The site on the target, a DUF6415 family natural product biosynthesis protein from Streptomycetaceae, posed a problem of mixed chemistry. Its helices presented leucine, isoleucine and alanine side chains alongside arginine, lysine and glutamate, so a binder had to cover a nonpolar surface while accommodating charges of both signs. The starting design was a 66-residue minibinder.

Target sequence: MNAESPPDRMPVPVLGVGGERAIAETVEAVLGERRAAYPRHEETEELVLTLRGHLMRLIPEVEALACAQPKDDLCRILALAAIAEARRKLRGDTGTGLASAVRHAEQLARACRALLLHHKRLTA

Starting binder sequence: MSKDFQKAALKLLKKLPKAKTPAEKKKILQALKILYEMYQNGDIEGFDPSILNKISKIIKKYSFKK

Modelled complex:
């Protein structure tokens, strides 16, 4: 097995247009108008896993952007609060039953949406 | 659950009357508006209704110039 070369190719942004789009699609699947009225439990747990992965990518990027701002910056303050909330949701689980899993997926999806908005505000 | 958001809201509410310039005041009001929109979008759970009510009244007050 060859070792991966150091950056001899274009750096890939941590959260590029494709990454934001994938997260937004998952959020839409959970929160959008066309979401399933009676989703399957297995499908819902798969969405939870996907959303957790999205948050694991989003949190460090938004945190780095927020912490680059002065301590009293209002956008930083709000972004760090959103990150703390997202971390709390990550420590939770789906619980038992479909209704609990759907509720958890919705909580994670709202956290993803919130962090995407903060990312936009911090890069504007 | 939304303890960090409530801390942020209380901090902004405390800073608003202490704002020294119109620019500082506008910045604080914009942050309060963002926080209220996050609540309306369901991005914040368990937000204290009394704090939310204070924010709503402030936004209304400073949205009307007439």
């Amino acid at each position: 097995m060859n070792a991966e070369s150091p950056p001899d190719r274009m750096p890939v942004p941590v959260l590029g247009v494709g990454g934001e789009r994938a997260i937004a699609e998952t959020v839409e699947a959970v929160l959008g108008e066309r979401r399933a009225a009676y989703p399957r439990h297995e499908e819902t747990e798969e969405l939870v896993l996907t959303l957790r992965g999205h948050l694991m990518r989003l949190i460090p990027e938004v945190e780095a952007l927020a912490c680059a701002q002065p301590k009293d910056d209002l956008c930083r303050i709000l972004a760090l609060a959103a990150i703390a909330e997202a971390r709390r949701k990550l420590r939770g689980d789906t619980g038992t039953g479909l209704a609990s899993a759907v509720r958890h997926a919705e909580q994670l999806a709202r956290a993803c949406r919130a962090l995407l908005l903060h990312h936009k505000r911090l890069t504007a | 659950m939304s303890k960090d958001f409530q801390k942020a809201a209380l901090k902004l509410l405390k800073k608003l009357p202490k704002a020294k310039t119109p620019a500082e005041k506008k910045k604080i009001l914009q942050a309060l508006k963002i926080l209220y929109e996050m609540y309306q979008n369901g991005d914040i759970e368990g937000f204290d209704p009394s704090i939310l009510n204070k924010i709503s009244k402030i936004i209304k007050k400073y949205s009307f110039k007439k």

All structures and binding effects described here were model predictions, and experiments might show otherwise. Each trial made one mutation in the binder and was compared with the best design so far, the incumbent.

Trial 1 introduced D4→A in helix 1, where the aspartate had lain against target A81 and A84 and formed a salt bridge with R88. The mutation was predicted to improve binding and was carried forward. The alanine kept contact with target A81, binder K15 met target L74, and binder E45 no longer sat near the like-charged target E85. A small nonpolar residue probably suited this alanine-rich surface well enough to outweigh the lost salt bridge.

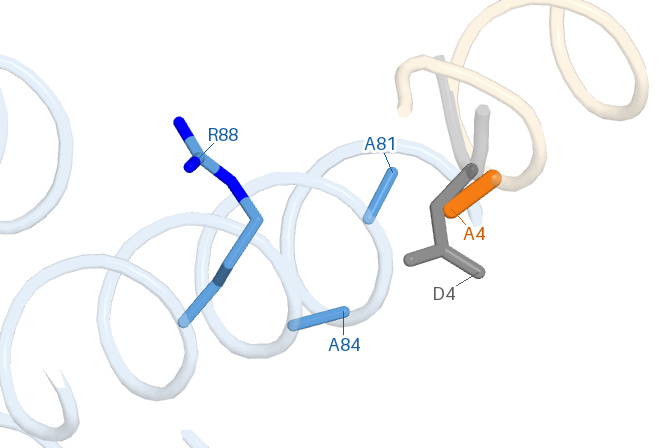
D4→A near target A81, A84 and R88, with the old side chain in gray, the new one in orange and target residues in blue. These views use one predicted model apiece and draw its polar contacts as dashes; only those that persist from model to model count as bonds in the text.

In trial 2, M1→N replaced the N-terminal methionine, which only grazed target R88. The predicted effect was neutral, and the incumbent stood. The asparagine brushed target E85 and R88, while binder M38 lost contact with target A82. Neither terminal side chain appeared to contribute much.

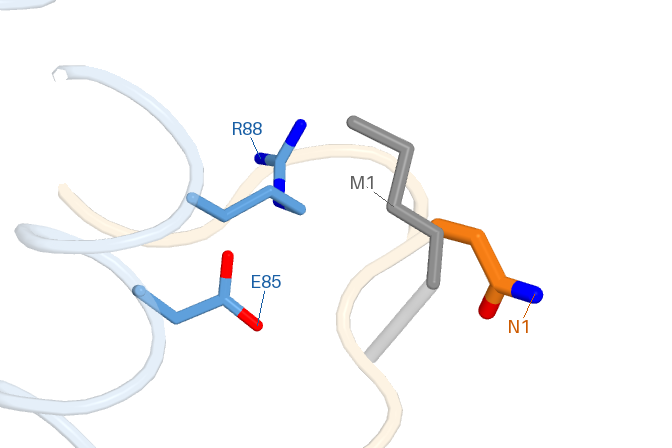
M1→N near target E85 and R88.

Trial 3 tested M38→L in helix 2, at a methionine that rested against target A82 and H118. This was computed to be unfavorable and was discarded. The variant could not be placed on the target with confidence. Since both residues are hydrophobic, shape was the likely issue: leucine is shorter and branched, and may not have fitted where the flexible methionine did.

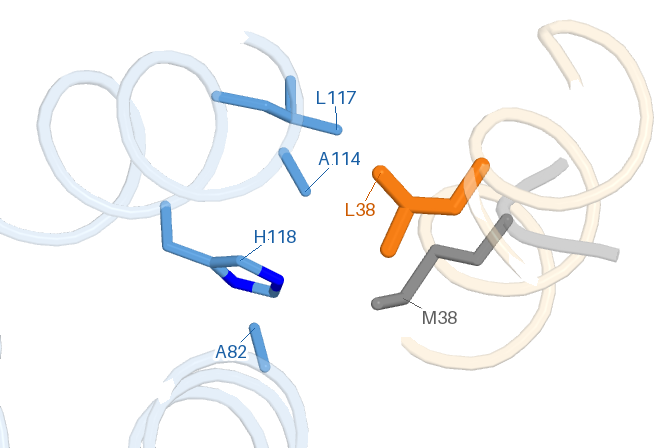
M38→L near target A82, A114, L117 and H118.

Trial 4 made A8→Y in helix 1, where the alanine had only marginal contact with target I77. Binding was predicted to weaken, so the alanine stayed. No reliable arrangement of the complex emerged, which suggested that there was too little room for an aromatic ring.

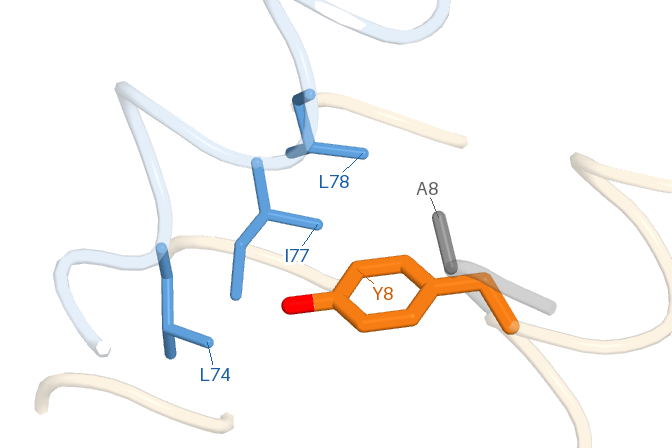
A8→Y near target L74, I77 and L78.

In trial 5, I34→Q altered a helix 2 residue lying against target L78 and R121. The mutation was predicted to be tolerated but did not displace the incumbent. Glutamine retained both contacts and added a hydrogen bond to target R121, which may have compensated for the lower hydrophobicity.

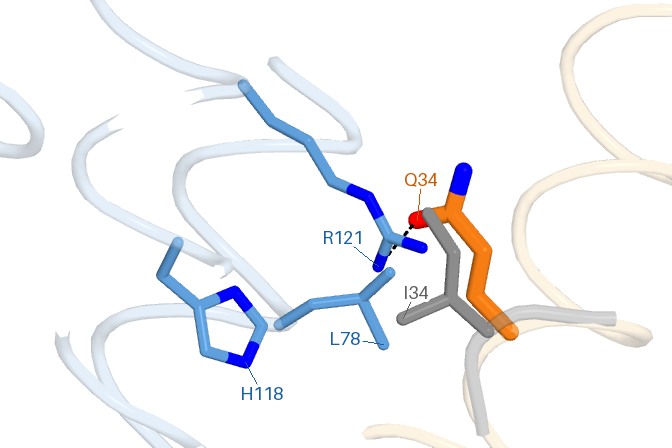
I34→Q near target L78, H118 and R121.

Trial 6 introduced K15→T in helix 1, at the lysine that leaned on target L74. It was predicted to impair binding and was rejected. Threonine made no persistent contact with the target, and binder M38 parted from target A82. The long aliphatic stem of lysine probably supplied a reach that threonine lacked.

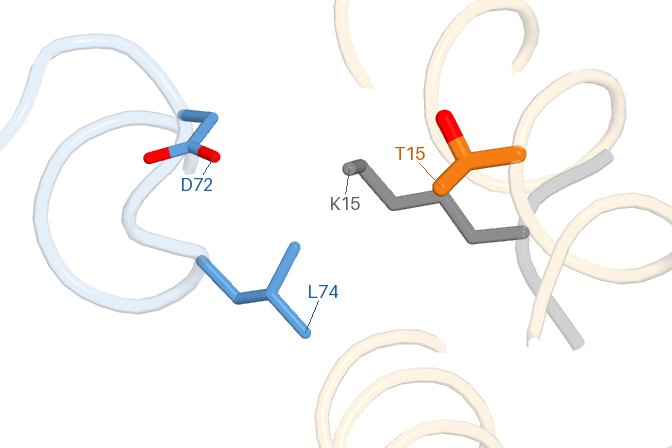
K15→T near target D72 and L74.

Trial 7 returned to position 4 with A4→Y, replacing the alanine that touched target A81. The predicted effect was deleterious, and alanine was retained. Tyrosine contacted both target A81 and A84, while binder M38 again lost target A82. That loss had also occurred in the neutral trial 2, so it was a poor explanation by itself. With alanine ahead of both aspartate and tyrosine, the position seemed to favor a small side chain.

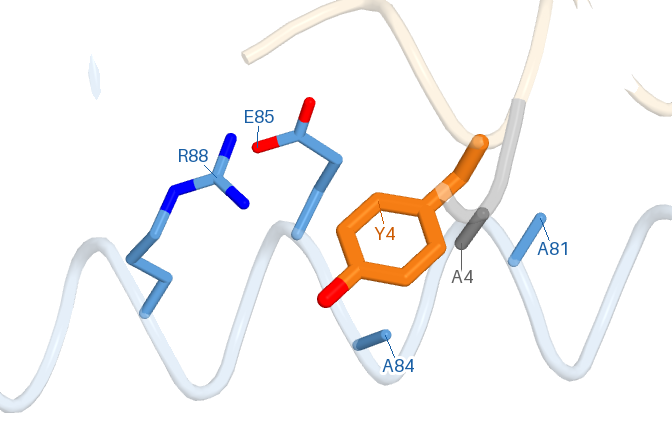
A4→Y near target A81, A84, E85 and R88.

In trial 8, D43→V changed the loop after helix 2, where the incumbent's aspartate made only glancing contacts with target E85, K89, R110, R113 and A114. The mutation was predicted to be advantageous, and the variant became the incumbent. Valine settled against target R110 and A114, the backbone of binder N41 hydrogen-bonded to target R110, and binder L12 met target I77. Despite the nearby positive charges, nonpolar contact with the alanine and the arginine's stem was apparently worth more than a loosely held carboxylate.

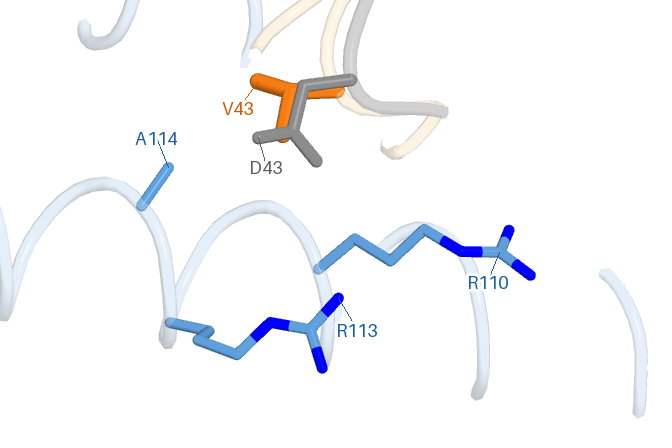
D43→V near target R110, R113 and A114.

Trial 9 tested I34→T, again at the isoleucine touching target L78 and R121. It was computed to be unfavorable and was dropped. Threonine kept both partners, but the contacts of helix 1 shifted: binder L12 moved from target I77 to L74, A4 gained contact with target A81, and K15 lost its contact and hydrogen bond with target D72. Because glutamine had been tolerated, polarity alone was an unlikely cause, and threonine was more probably too small.

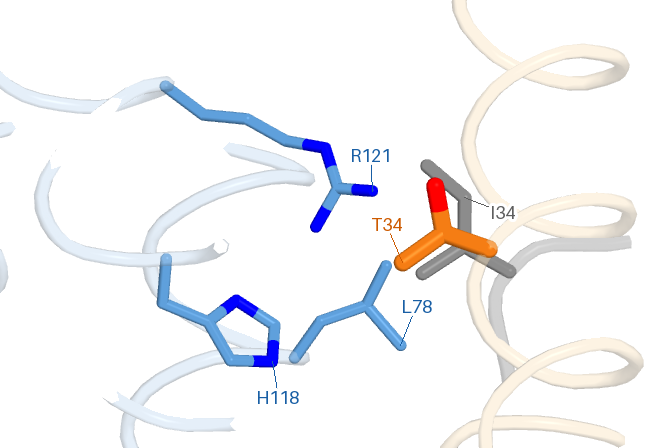
I34→T near target L78, H118 and R121.

Trial 10 made L12→E in helix 1, where the leucine lay against target I77. This was predicted to be severely damaging, and the incumbent remained. The variant had no dependable binding mode. A carboxylate facing target L74, I77 and L78 would presumably have given up water without gaining a charged partner, and it may also have disturbed the binder's own packing.

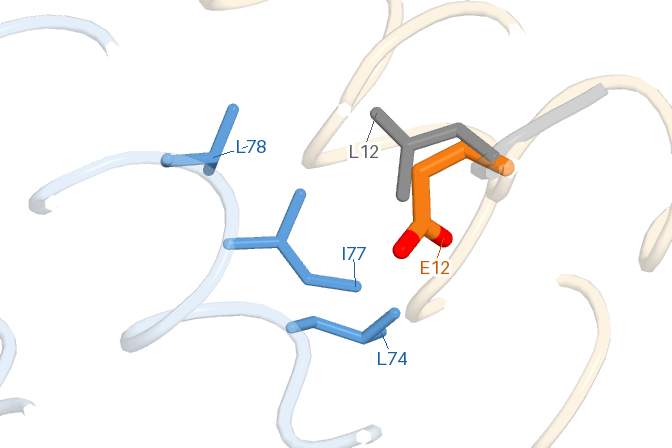
L12→E near target L74, I77 and L78, with the variant laid onto the earlier design's pose.

In trial 11, S2→N replaced a serine just ahead of helix 1 that hydrogen-bonded to target E85. The mutation was predicted to weaken binding and was not kept. Asparagine also hydrogen-bonded to E85, so the contacts did not explain the difference.

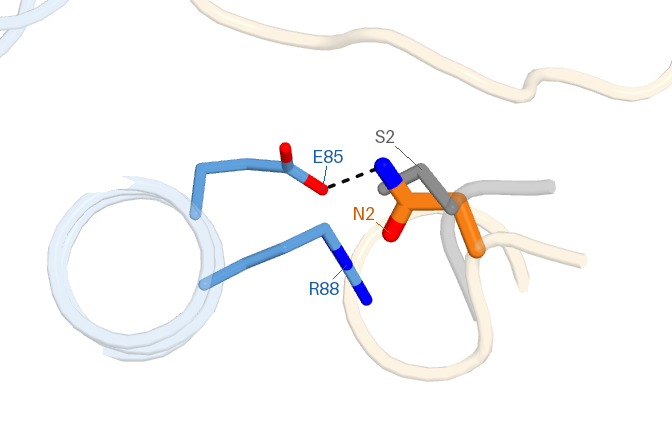
S2→N near target E85 and R88.

Trial 12 introduced S56→L in helix 3, at a serine with no consistent target contact. The change was predicted to be beneficial and was adopted. Leucine likewise stayed clear of the target. Its greater helical propensity may have stabilized the binder, although the contacts offered no evidence on this point.

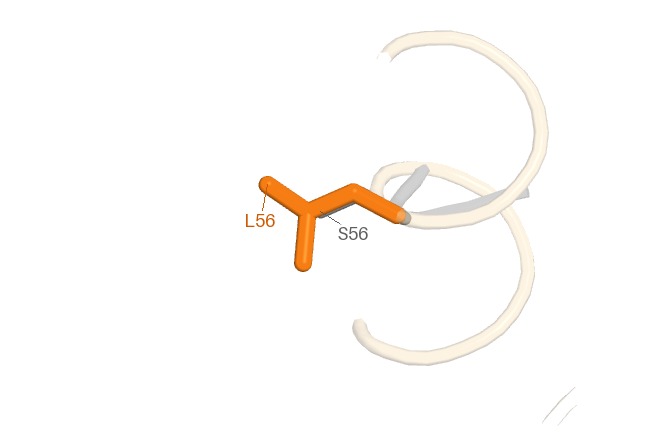
S56→L, with no target residue close enough to be drawn.

Trial 13 tested K27→Q in helix 2, where the lysine just brushed target L74. Predicted binding was essentially unchanged, and lysine was kept. Glutamine made the same faint contact, suggesting that the charge mattered little at this peripheral position.

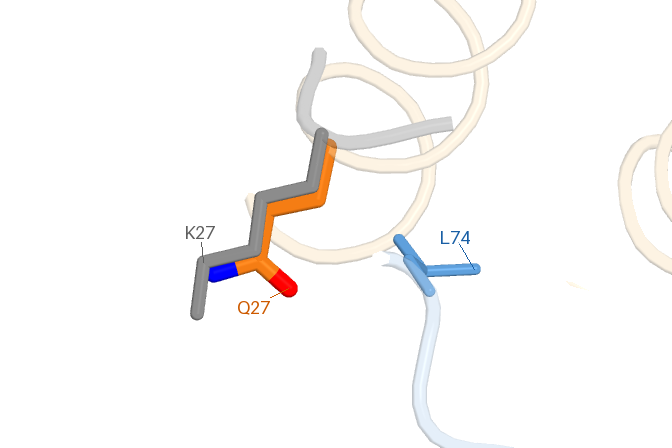
K27→Q near target L74.

In trial 14, G42→K added a side chain to a loop glycine that had been only lightly in touch with target K89 and R110. It was predicted to be neutral and was not adopted. The lysine lay along target R110, bringing like charges together, and the backbone hydrogen bond from binder N41 to R110 disappeared. The added contact may have roughly balanced these costs.

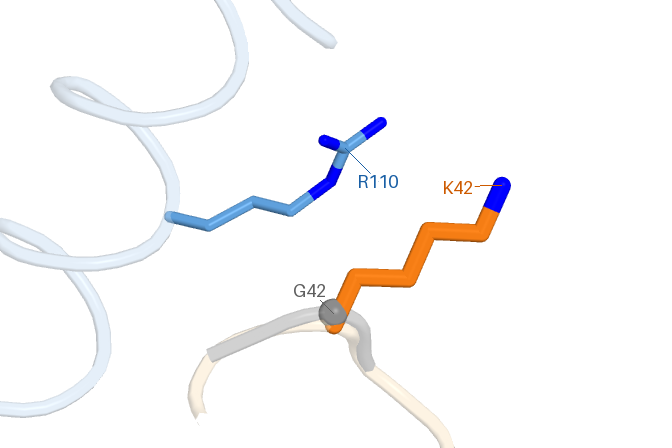
G42→K near target R110.

Trial 15 made F47→V in the loop before helix 3, at a phenylalanine that had no stable contact with the target. Binding was predicted to strengthen greatly, and this variant became the incumbent. Valine did not engage the target either, but binder M38 exchanged target A82 for L78 and H118. The effect was therefore probably indirect, with removal of the bulky ring letting helix 2 seat differently.

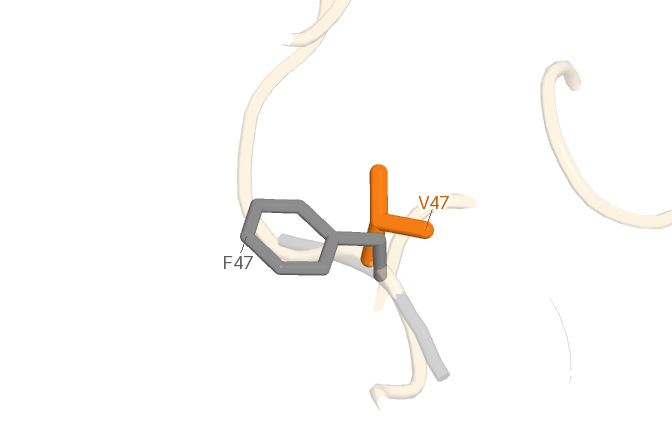
F47→V, with no target residue close enough to be drawn.

Trial 16 repeated G42→K on the new incumbent, in which the glycine backbone hydrogen-bonded to target K89. The mutation was again predicted to be tolerated without advantage, so glycine remained. The hydrogen bond survived, as it needed no particular side chain. The lysine once more lay against target R110, where charge repulsion may have cancelled the benefit of contact.

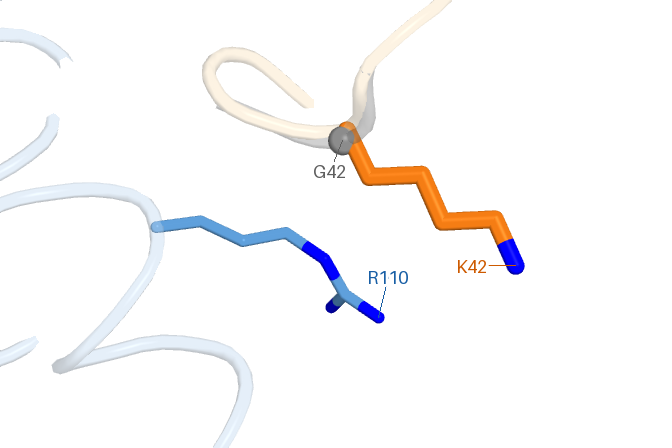
G42→K near target R110, in the design carrying F47→V.

In trial 17, S2→N was retested at the serine, which still hydrogen-bonded to target E85. It was computed to be unfavorable here too and was discarded. Asparagine preserved that bond, and binder K15 gained one to the backbone of target D72, but binder M38 lost target L78. The compact serine may have offered a better geometry in both backgrounds, though the local contacts did not establish this.

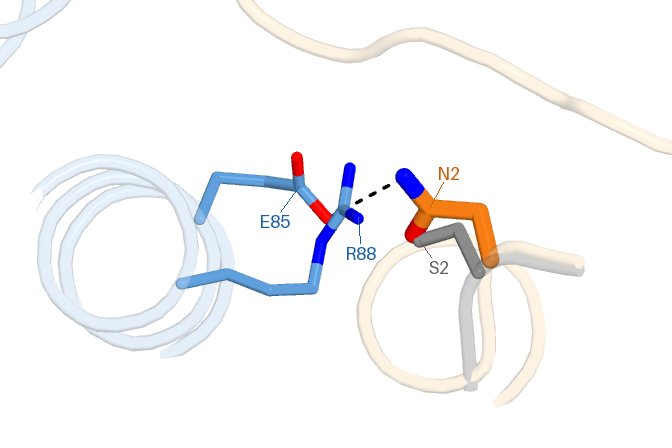
S2→N near target E85 and R88, in the design carrying F47→V.

Trial 18 revisited K27→Q, with the lysine still at the fringe of target L74. The predicted effect was neutral, leaving the incumbent in place. Glutamine also skimmed L74, consistent with a position that contributed little to the interface.

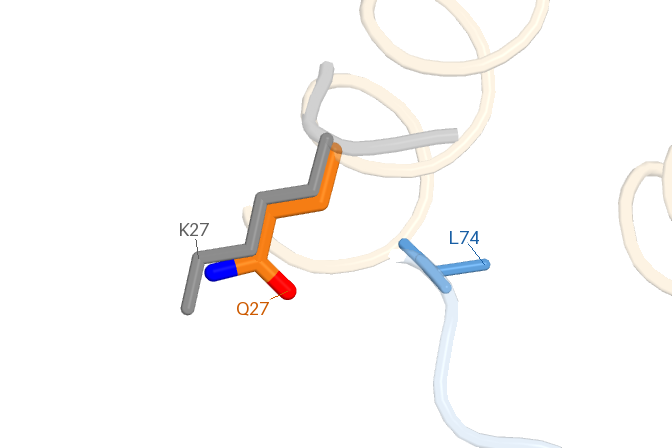
K27→Q near target L74, in the design carrying F47→V.

The best design overall carried D4→A/D43→V/F47→V/S56→L. It was predicted to bind far better than the starting design, and its interface was modelled with confidence.

Final binder sequence: MSKAFQKAALKLLKKLPKAKTPAEKKKILQALKILYEMYQNGVIEGVDPSILNKILKIIKKYSFKK

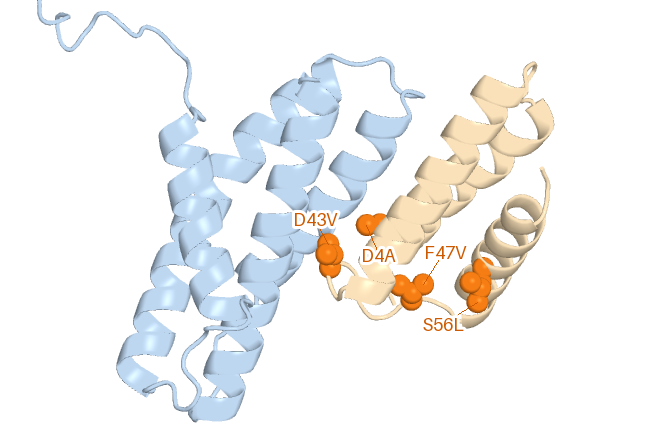
The whole final complex, with the target in pale blue, the binder in pale orange and the side chains that differ from the start as orange spheres.

Taken together, the predictions favored nonpolar coverage of target L74, I77 and L78, supplied by binder L12, I28, A31, I34, L35 and M38 and by the stems of K11 and K15. They favored a hydrophobic residue at position 12, the flexible methionine at 38 reaching target H118, and a long side chain at 15, where lysine also formed a salt bridge with target D72. Position 34 accepted isoleucine or glutamine, while positions 4 and 8 preferred the small alanine. At the charged rim, the predictions favored serine at 2 for hydrogen bonding to target E85 and valine at 43 against target R110 and A114, with the backbone at 42 and 43 engaging target K89. Away from the interface, valine at 47 and leucine at 56 were preferred, whereas the substitutions at 1, 27 and 42 made little difference. The changes to avoid, by these predictions, were a negative charge at 12, aromatic bulk at 4 or 8, threonine at 15 or 34, leucine at 38 and asparagine at 2.